Reading the interface of a minibinder for the molybdopterin synthase sulfur carrier subunit

The starting design is an 86-residue minibinder that lays a face of its beta strands against the sulfur carrier subunit of molybdopterin synthase.

Target sequence: MTTIRVVLPAPLRTMVGLEREVDVTVQGEVTQRAVLDVLEREYPALLGTIRGRADGRRRAFIRFFACEEDLSHEDPDAPLPEAVVAGREPYIVLGAMAGG

Starting design: ELKKVKIKATATDEDGNEYELEQTATQDEDGIVVLFKKTLTSKNGKKIENAVIQINVKEGKAELLNLDTQDYIDFTVTIEELEELN

Here is the predicted structure of the unmutated complex.
Amino acid sequence: MTTIRVVLPAPLRTMVGLEREVDVTVQGEVTQRAVLDVLEREYPALLGTIRGRADGRRRAFIRFFACEEDLSHEDPDAPLPEAVVAGREPYIVLGAMAGG
Amino acid sequence: ELKKVKIKATATDEDGNEYELEQTATQDEDGIVVLFKKTLTSKNGKKIENAVIQINVKEGKAELLNLDTQDYIDFTVTIEELEELN
Repeated sequence: MTTIRVVLPAPLRTMVGLEREVDVTVQGEVTQRAVLDVLEREYPALLGTIRGRADGRRRAFIRFFACEEDLSHEDPDAPLPEAVVAGREPYIVLGAMAGG
Repeated sequence: ELKKVKIKATATDEDGNEYELEQTATQDEDGIVVLFKKTLTSKNGKKIENAVIQINVKEGKAELLNLDTQDYIDFTVTIEELEELN
């Protein structure tokens, strides 16, 4: 069981009532998909804002970033960088939101 | 679908501060380029350290996340050069 620091765009933080990072607890292998699945389960208001509800694909203006790398085009099932898993670096969701 | 590009652009925040961006990066098919900047200094000396910038080349807009404060800053962007690289 691993706690991941997730940074959300400000409009999304407002939707879930957070001022800063949100902690996401993942069981098993820590991947982008696993983090996003837990995030959307714990905060259903985020459904459709990051990934499309029908296809589960990253929305076009959304980007994923960690450890000075753009992870948006990486395999969503590949393990996240060790520094993210250890809690030293956050997993970052970037992107303009509706109303932005 | 991904292409390596050299981008040269001027980003202007809502207060009129201008930042010059010149960097090799990857552009996706939607026209999005993401840059990491360890120091970004405006022409009049305003500084932002440790930032991630998402540029939407098609819309001429960018968002900057300040990784130290977690604040977002919106820019309008003028693309001066966008050259596909090998």

Binder Val34, Phe36, Val52, Leu65 and Leu67 cover a hydrophobic patch formed by target Phe65, Ile92 and Leu94. On one side, binder Asp28 forms a salt bridge with target Arg63; on the other, binder Gln70 and Tyr72 reach the region around target Val7, Pro9 and Arg13.

All structures and changes in binding here are computed, not measured. Each step is made on the reference, the best design so far, and compared with it. Replacements are always in the binder and carry forward only where stated.

Q: I only have budget for variants that improve binding. Does p.Phe36Ser with p.Glu63Asp qualify?

A: It doesn't; predicted binding is flat. On strand 3, Ser36 still touches target Phe65 but loses the ring's contact with Glu68. On strand 6, the shorter Asp63 stays against target Ala96 but gives up the hydrogen bond to its backbone. A new contact between binder Asp30 and target Ala60 may partly compensate.

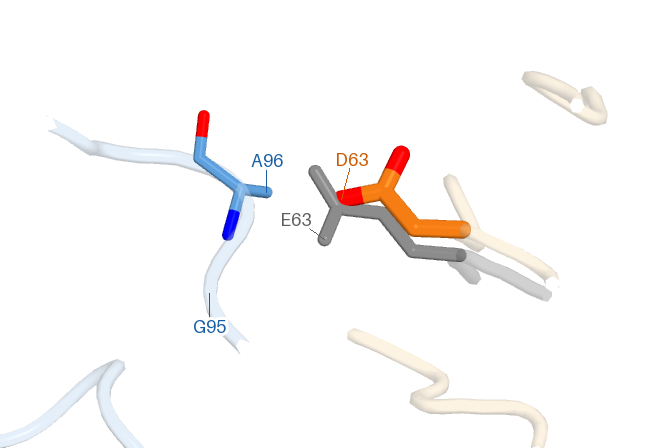
Close-up of p.Glu63Asp near target Gly95 and Ala96, with the old side chain gray, the new one orange and target residues blue. Here and below, any dashes link polar atoms that lie close in one sampled model; the text follows the consensus of the predictions, so the two can differ.

Q: True or false: p.Val52Ala would boost the binder's affinity for the target.

A: False; predicted affinity stays level. Val52, on strand 5, rests against target Phe65 and Leu94, whereas alanine makes no lasting contact. Binder Tyr72 now reaches Leu94, which may offset the loss.

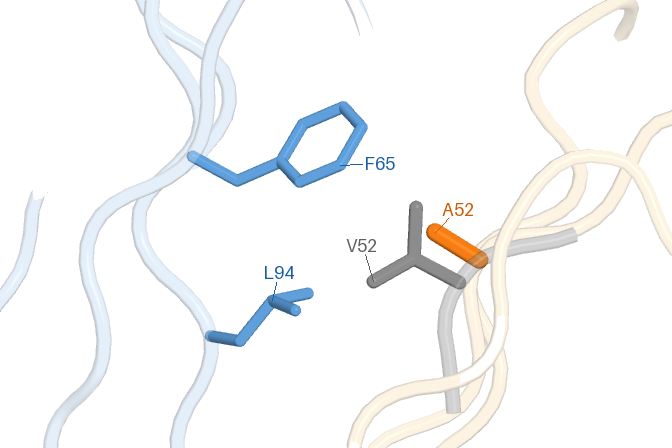
Close-up of p.Val52Ala with target Phe65 and Leu94.

Q: Is the variant with p.Gln54Asn and p.Leu67Asp worth synthesizing if my goal is tighter binding?

A: No, it is predicted to bind far worse, and it cannot be placed reliably on the target. Gln54, on strand 5, hydrogen-bonds to the backbone of target Phe61, and loop residue Leu67 touches target Ile92. Asparagine may fall short, and aspartate brings charge to a hydrophobic spot; either could be responsible.

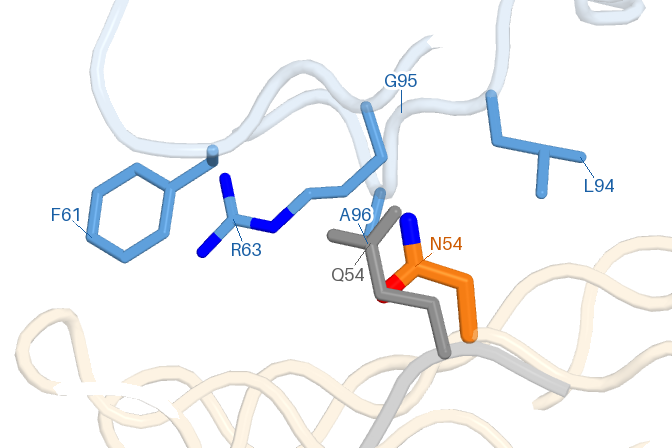
Close-up of p.Gln54Asn with target Phe61, Arg63 and Leu94.

Q: Does p.Gln70Asp compromise recognition of the target?

A: Yes, predicted recognition suffers, and the binder's placement becomes uncertain. Gln70, on strand 7, touches target Val7, hydrogen-bonds to Glu21 and bonds through its backbone to Arg13. Aspartate is shorter and would plausibly repel Glu21.

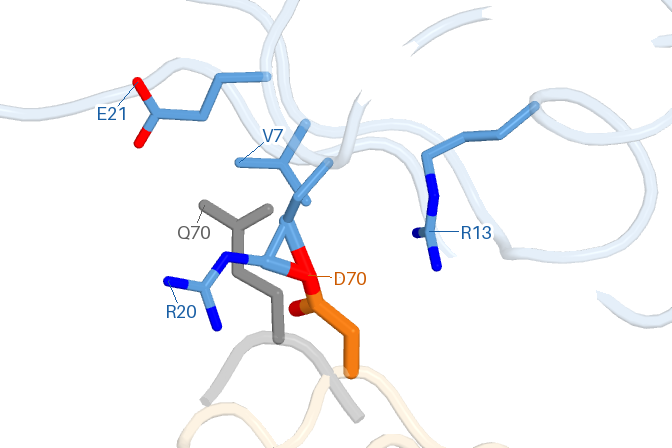
Close-up of p.Gln70Asp with target Val7, Arg13 and Glu21.

Q: My colleague thinks p.Lys38Glu with p.Glu63Gln binds more poorly than the reference. Is that true?

A: Yes, the prediction agrees, and it yields no dependable arrangement of the complex. Loop residue Lys38 grazes target Glu68, so reversing its charge could cause repulsion. Gln63 removes the charge from the side chain that bonds to target Ala96. Their effects cannot be separated.

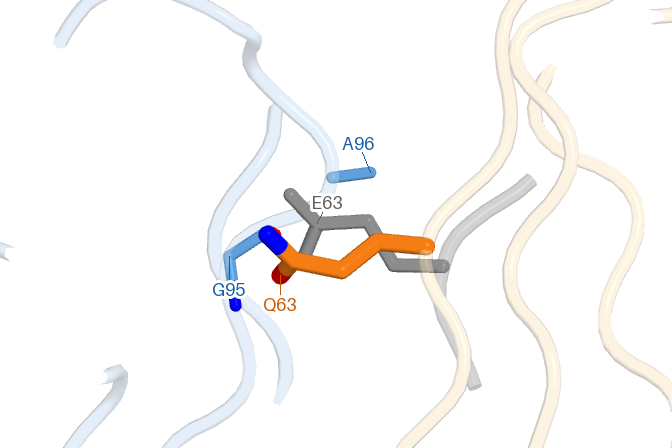
Close-up of p.Glu63Gln with target Gly95 and Ala96.

Q: Would p.Val34Tyr strengthen how the binder grips the target?

A: No, the modelled grip weakens, with no trustworthy bound position. Val34, on strand 3, nestles among target Arg63, Phe65 and Leu94, where a tyrosine probably lacks room.

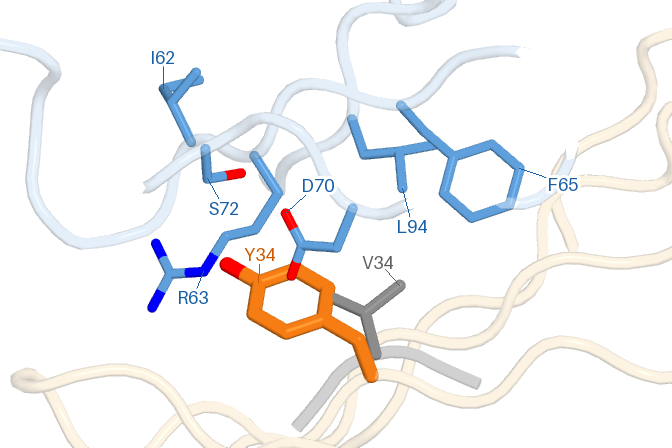
Close-up of p.Val34Tyr laid onto the earlier design's pose, with target Arg63, Phe65 and Leu94.

Q: With my budget limited to improvements, does p.Val34Phe qualify?

A: It doesn't; predicted binding goes down, again without a reliable placement. Phenylalanine lacks tyrosine's hydroxyl and still fares poorly, suggesting that ring bulk is the difficulty in this enclosed site.

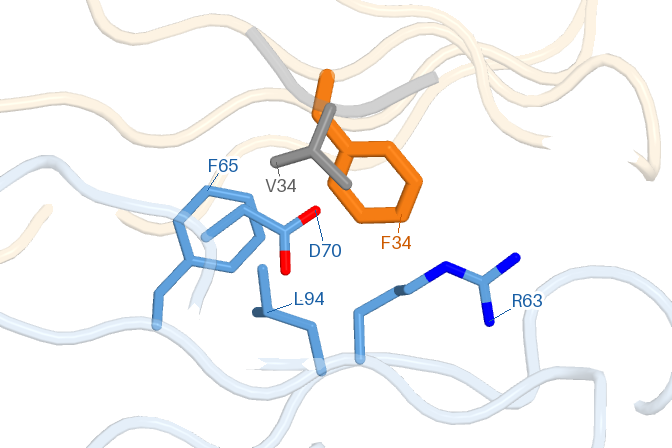
Close-up of p.Val34Phe with target Arg63, Phe65 and Leu94.

Q: True or false: p.Leu65Tyr with p.Tyr72Phe would raise affinity.

A: True, predicted affinity goes up. On strand 6, Tyr65 keeps leucine's contact with target Ile92 and trades Leu94 for Val7. On strand 7, Tyr72 lay against target Pro9 and Ala10, whereas Phe72 meets Val7, Leu8, Pro9 and Arg13. Better burial of this largely nonpolar surface may outweigh the hydrogen bonds lost by binder Glu63 and Gln70. Neither replacement can be credited alone, and both enter the new reference.

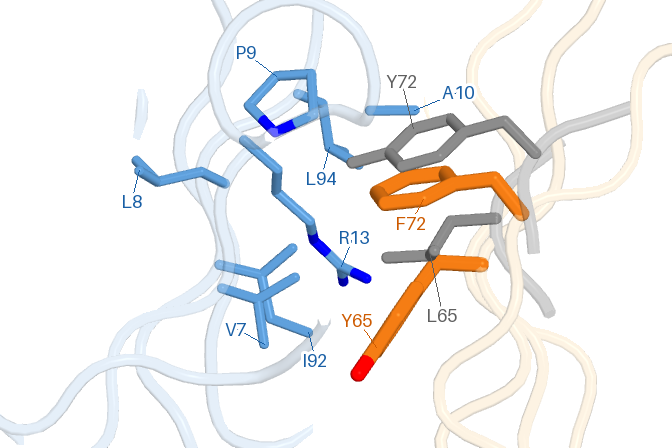
Close-up of p.Tyr72Phe and p.Leu65Tyr with target Val7, Pro9, Arg13 and Ile92.

Q: Is p.Gly31Glu worth synthesizing for tighter binding?

A: No, it is expected to bind far worse, and its position on the target is unresolved. Gly31, on strand 3, has no persistent target contact, so contacts do not explain this. With its present neighbours, the backbone may need glycine's flexibility.

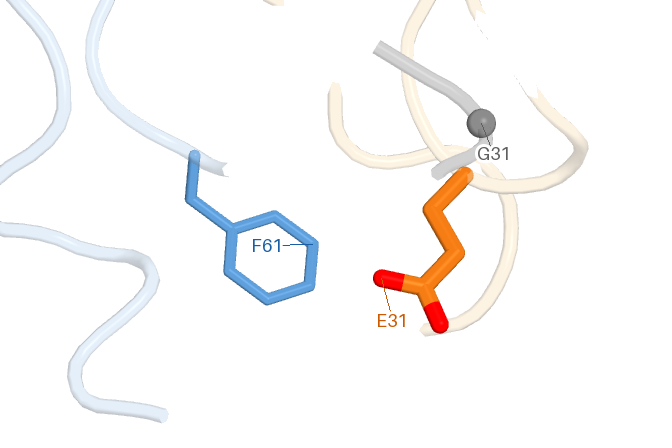
Close-up of p.Gly31Glu laid onto the earlier design's pose, with target Phe61.

Q: Does p.Ile32Trp with p.Asn56Met compromise recognition?

A: Yes, modelled recognition declines. Ile32, on strand 3, lies against target Phe61 and Arg63, but tryptophan holds neither. On strand 5, Met56 touches target Ala96, where asparagine only skimmed Met97. Binder Gln54 loses its bond to Phe61 and Tyr65 leaves Ile92, so the added bulk may unsettle the wider interface.

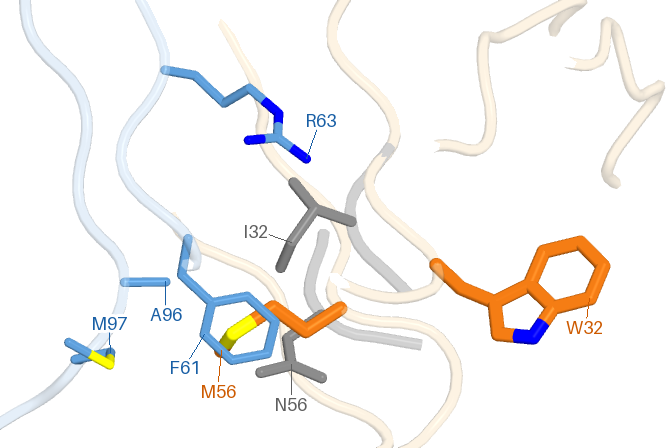
Close-up of p.Ile32Trp and p.Asn56Met with target Phe61, Arg63, Ala96 and Met97.

Q: My colleague expects p.Phe36Met to bind more poorly than the reference. Do you agree?

A: Yes, it is predicted to bind far more poorly. Met36 keeps target Phe65 but loses Glu68, while binder Val34 leaves target Asp70 and binder Leu67 leaves Ile92. Serine also lost Glu68 and was tolerated, though in an earlier reference and with a second replacement, so the missing ring alone does not explain the drop.

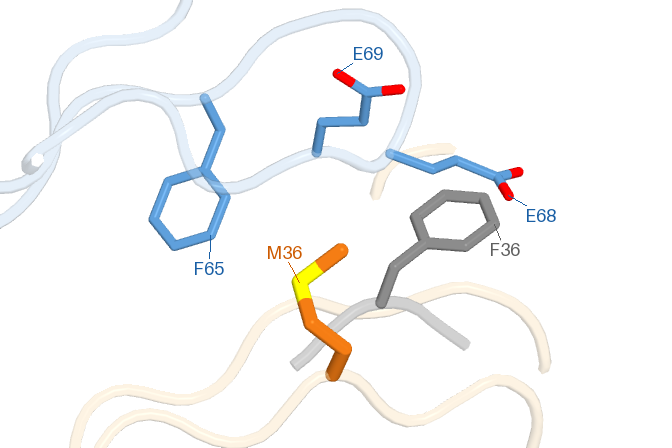
Close-up of p.Phe36Met with target Phe65, Glu68 and Glu69.

Q: Would p.Phe72Ser strengthen the grip?

A: No, the predicted grip is much weaker. The ring's contacts with target Val7, Leu8, Pro9 and Arg13 give way to a faint touch on Ala10. A small polar side chain probably leaves this surface uncovered, and new hydrogen bonds from binder Thr26 to target Arg63 and Asp70 do not make up for it.

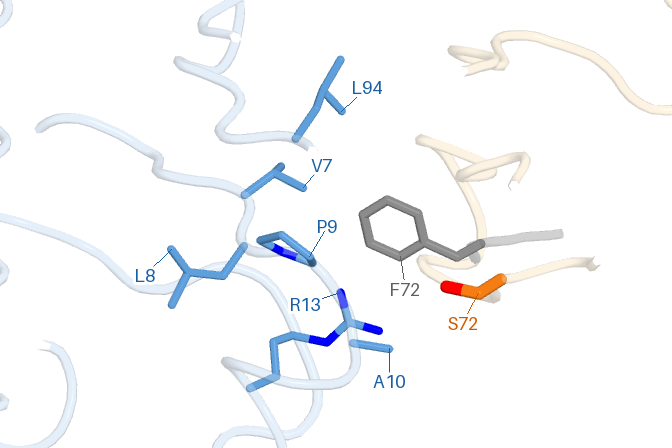
Close-up of p.Phe72Ser with target Val7, Leu8, Pro9, Ala10 and Arg13.

Q: I can fund only variants that improve binding. Does p.Phe72His qualify?

A: It doesn't; computed binding falls steeply. His72 touches and hydrogen-bonds to target Arg13 but abandons Val7, Leu8 and Pro9. A polar ring seems a poor substitute for a hydrophobic one here, even with the added bond.

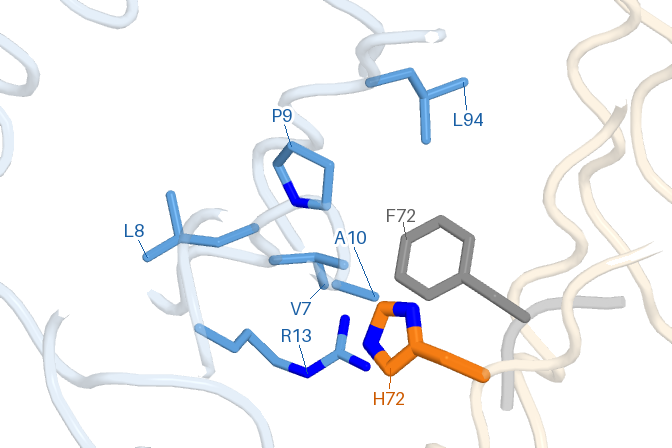
Close-up of p.Phe72His with target Val7, Leu8, Pro9 and Arg13.

Q: True or false: p.Leu2Ala with p.Tyr65Ala would boost affinity.

A: False; predicted affinity goes down, and the binder sits in a different pose. Ala2, in a loop, still touches target His73 as leucine did. Ala65 loses target Val7 and Ile92 and merely brushes Met97. That makes the loss of tyrosine the likelier cause, though it is not isolated.

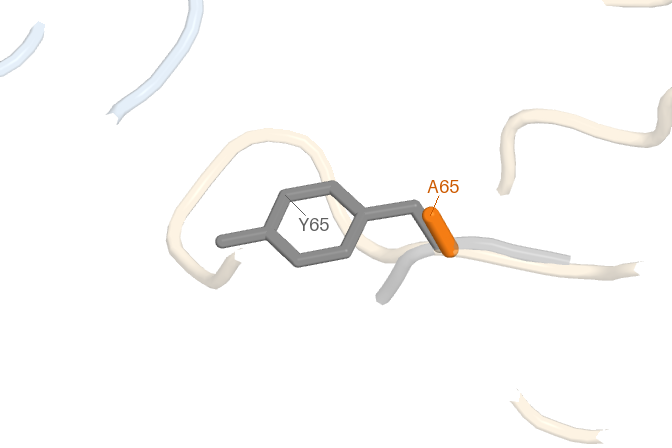
Close-up of p.Tyr65Ala, with the old binder laid onto the new pose and no target residue close enough to draw.

Q: Is the variant with p.Leu2Asp and p.Phe72Ile worth synthesizing for tighter binding?

A: Probably not; predicted binding looks unchanged. The pose shifts, and Ile72 has no stable contact to replace the ring's. Asp2 exchanges target His73 for a salt bridge with Arg58, while binder Gln23 and Thr26 gain hydrogen bonds to target Glu68 and Arg63, respectively. These may compensate, so the result does not show that isoleucine can do phenylalanine's job.

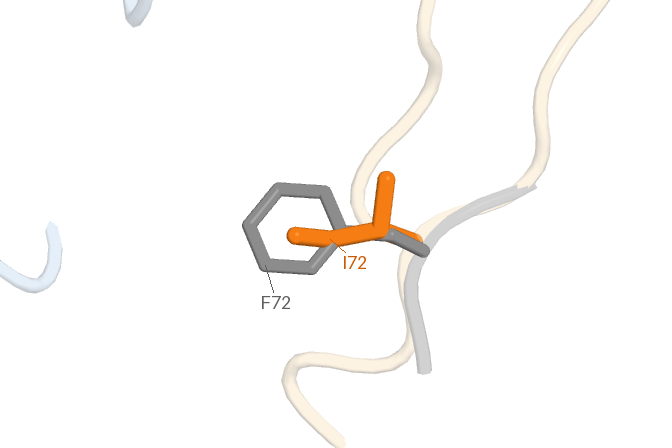
Close-up of p.Phe72Ile, with the old binder laid onto the new pose and no target residue close enough to draw.

Q: Does p.Asn56Leu with p.Ala62Ile compromise recognition?

A: Yes, severely in the prediction, which cannot settle on a bound arrangement. Asn56 and Ala62, on strands 5 and 6, only graze target Met97. Branched hydrophobic side chains might crowd it or disturb the binder's sheet, but such light contacts explain little.

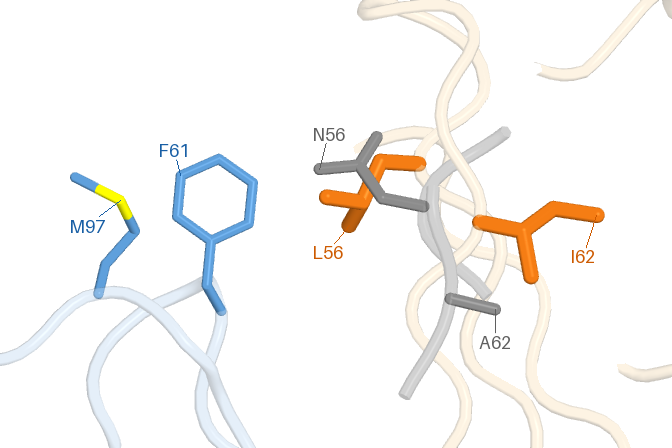
Close-up of p.Asn56Leu and p.Ala62Ile with target Phe61 and Met97.

Q: Is my colleague correct that p.Ile32Leu with p.Phe36Leu binds more poorly than the reference?

A: Yes, predicted binding is weaker. The pose shifts, and neither leucine keeps a regular contact: position 32 leaves target Phe61 and Arg63, and position 36 leaves Phe65 and Glu68. Both stay hydrophobic, so shape probably matters at one or both sites.

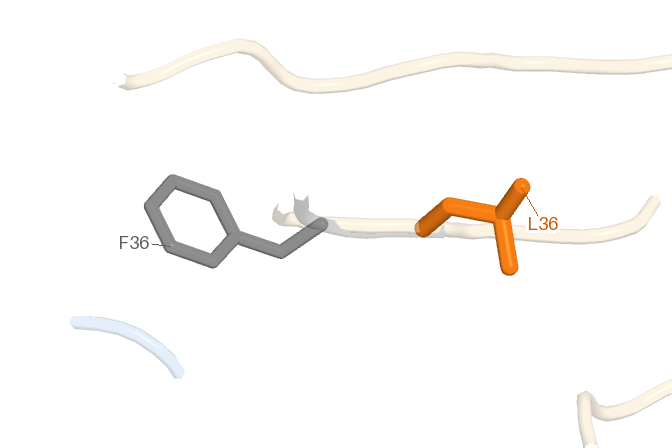
Close-up of p.Phe36Leu, with the old binder laid onto the new pose and no target residue close enough to draw.

Q: Would p.Gln54Tyr strengthen the grip?

A: Yes, it strengthens predicted binding. In the reference, Gln54 bonds to the backbones of target Phe61 and Gly95 and touches Leu94. Tyr54 keeps the Phe61 bond and presses against Phe61, Arg63, Leu94 and Gly95. It probably suits the site by offering a hydrogen-bonding tip on a broader surface. This replacement joins the reference.

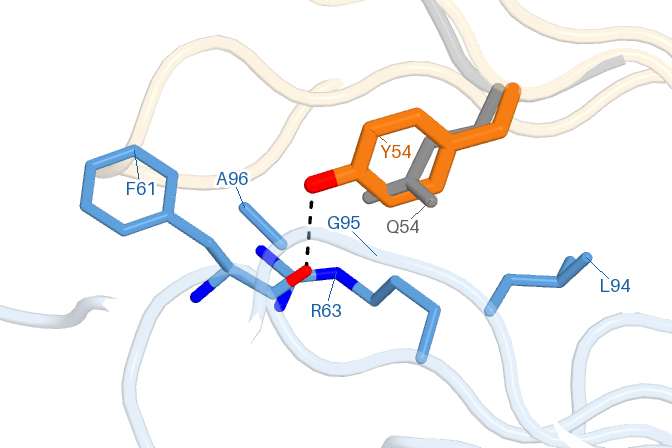
Close-up of p.Gln54Tyr with target Phe61, Arg63, Leu94 and Gly95.

Q: My budget still covers only improvements. Does p.Gly31Glu with p.Ile32Gly qualify?

A: It qualifies; predicted binding goes up. Glu31, like glycine, makes no sustained target contact. Gly32 swaps isoleucine's contacts with target Phe61 and Arg63 for a backbone hydrogen bond to Arg63. Binder Thr26 also bonds to that arginine, while binder Asp28 and Asp30 lose their salt bridges to it. Since p.Gly31Glu alone was strongly unfavorable before Tyr54 arrived, the new glycine may restore flexibility or make room for Arg63, although it is never tried alone. Both replacements carry forward.

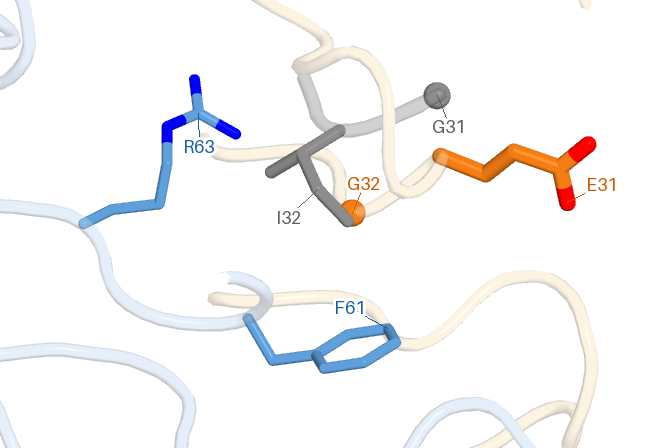
Close-up of p.Ile32Gly and p.Gly31Glu with target Phe61 and Arg63.

The best design overall carries p.Gly31Glu, p.Ile32Gly, p.Gln54Tyr, p.Leu65Tyr and p.Tyr72Phe. It is predicted to bind far better than the starting design, and its interface is modelled with confidence.

Final design: ELKKVKIKATATDEDGNEYELEQTATQDEDEGVVLFKKTLTSKNGKKIENAVIYINVKEGKAELYNLDTQDFIDFTVTIEELEELN

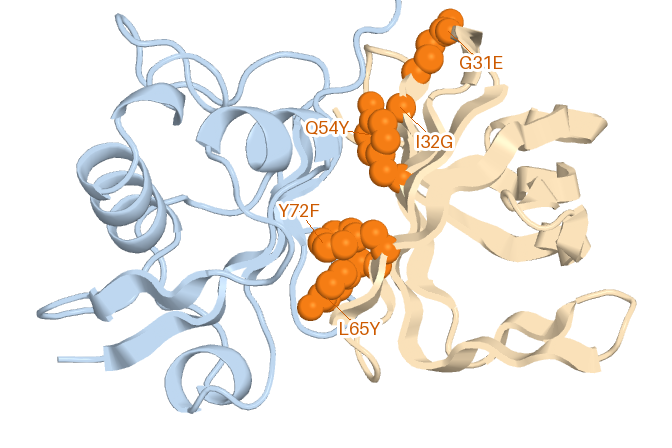
The whole final complex, with the target pale blue, the binder pale orange and side chains that differ from the start as orange spheres.

The predictions favor a close-fitting hydrophobic center over target Phe65 and Leu94. Binder position 34 suits a compact valine, and position 52 tolerates valine or alanine. Phenylalanine is the safest choice at 36, despite mixed evidence. Around this center they favor rings: Tyr54 against target Arg63, Leu94, Gly95 and Met97, Tyr65 against Val7 and Glu21, and Phe72 against Val7 and Arg13.

Polar contacts line the edges of the final model. Target Arg63 takes hydrogen bonds from binder Thr26 and the Gly32 backbone, binder Asn56 bonds to the backbone of target Met97, and binder Asp28 and Glu63 pair with target Arg58 and Arg13, respectively.

The predictions disfavor aromatic bulk at binder position 34, methionine at 36, aspartate at 70 near target Glu21, serine or histidine at 72, and replacing Gly31 with glutamate while Ile32 remains. On weaker evidence from paired replacements, they also discourage tryptophan at 32, larger hydrophobic side chains at 56 and 62, alanine at 65 and aspartate at 67.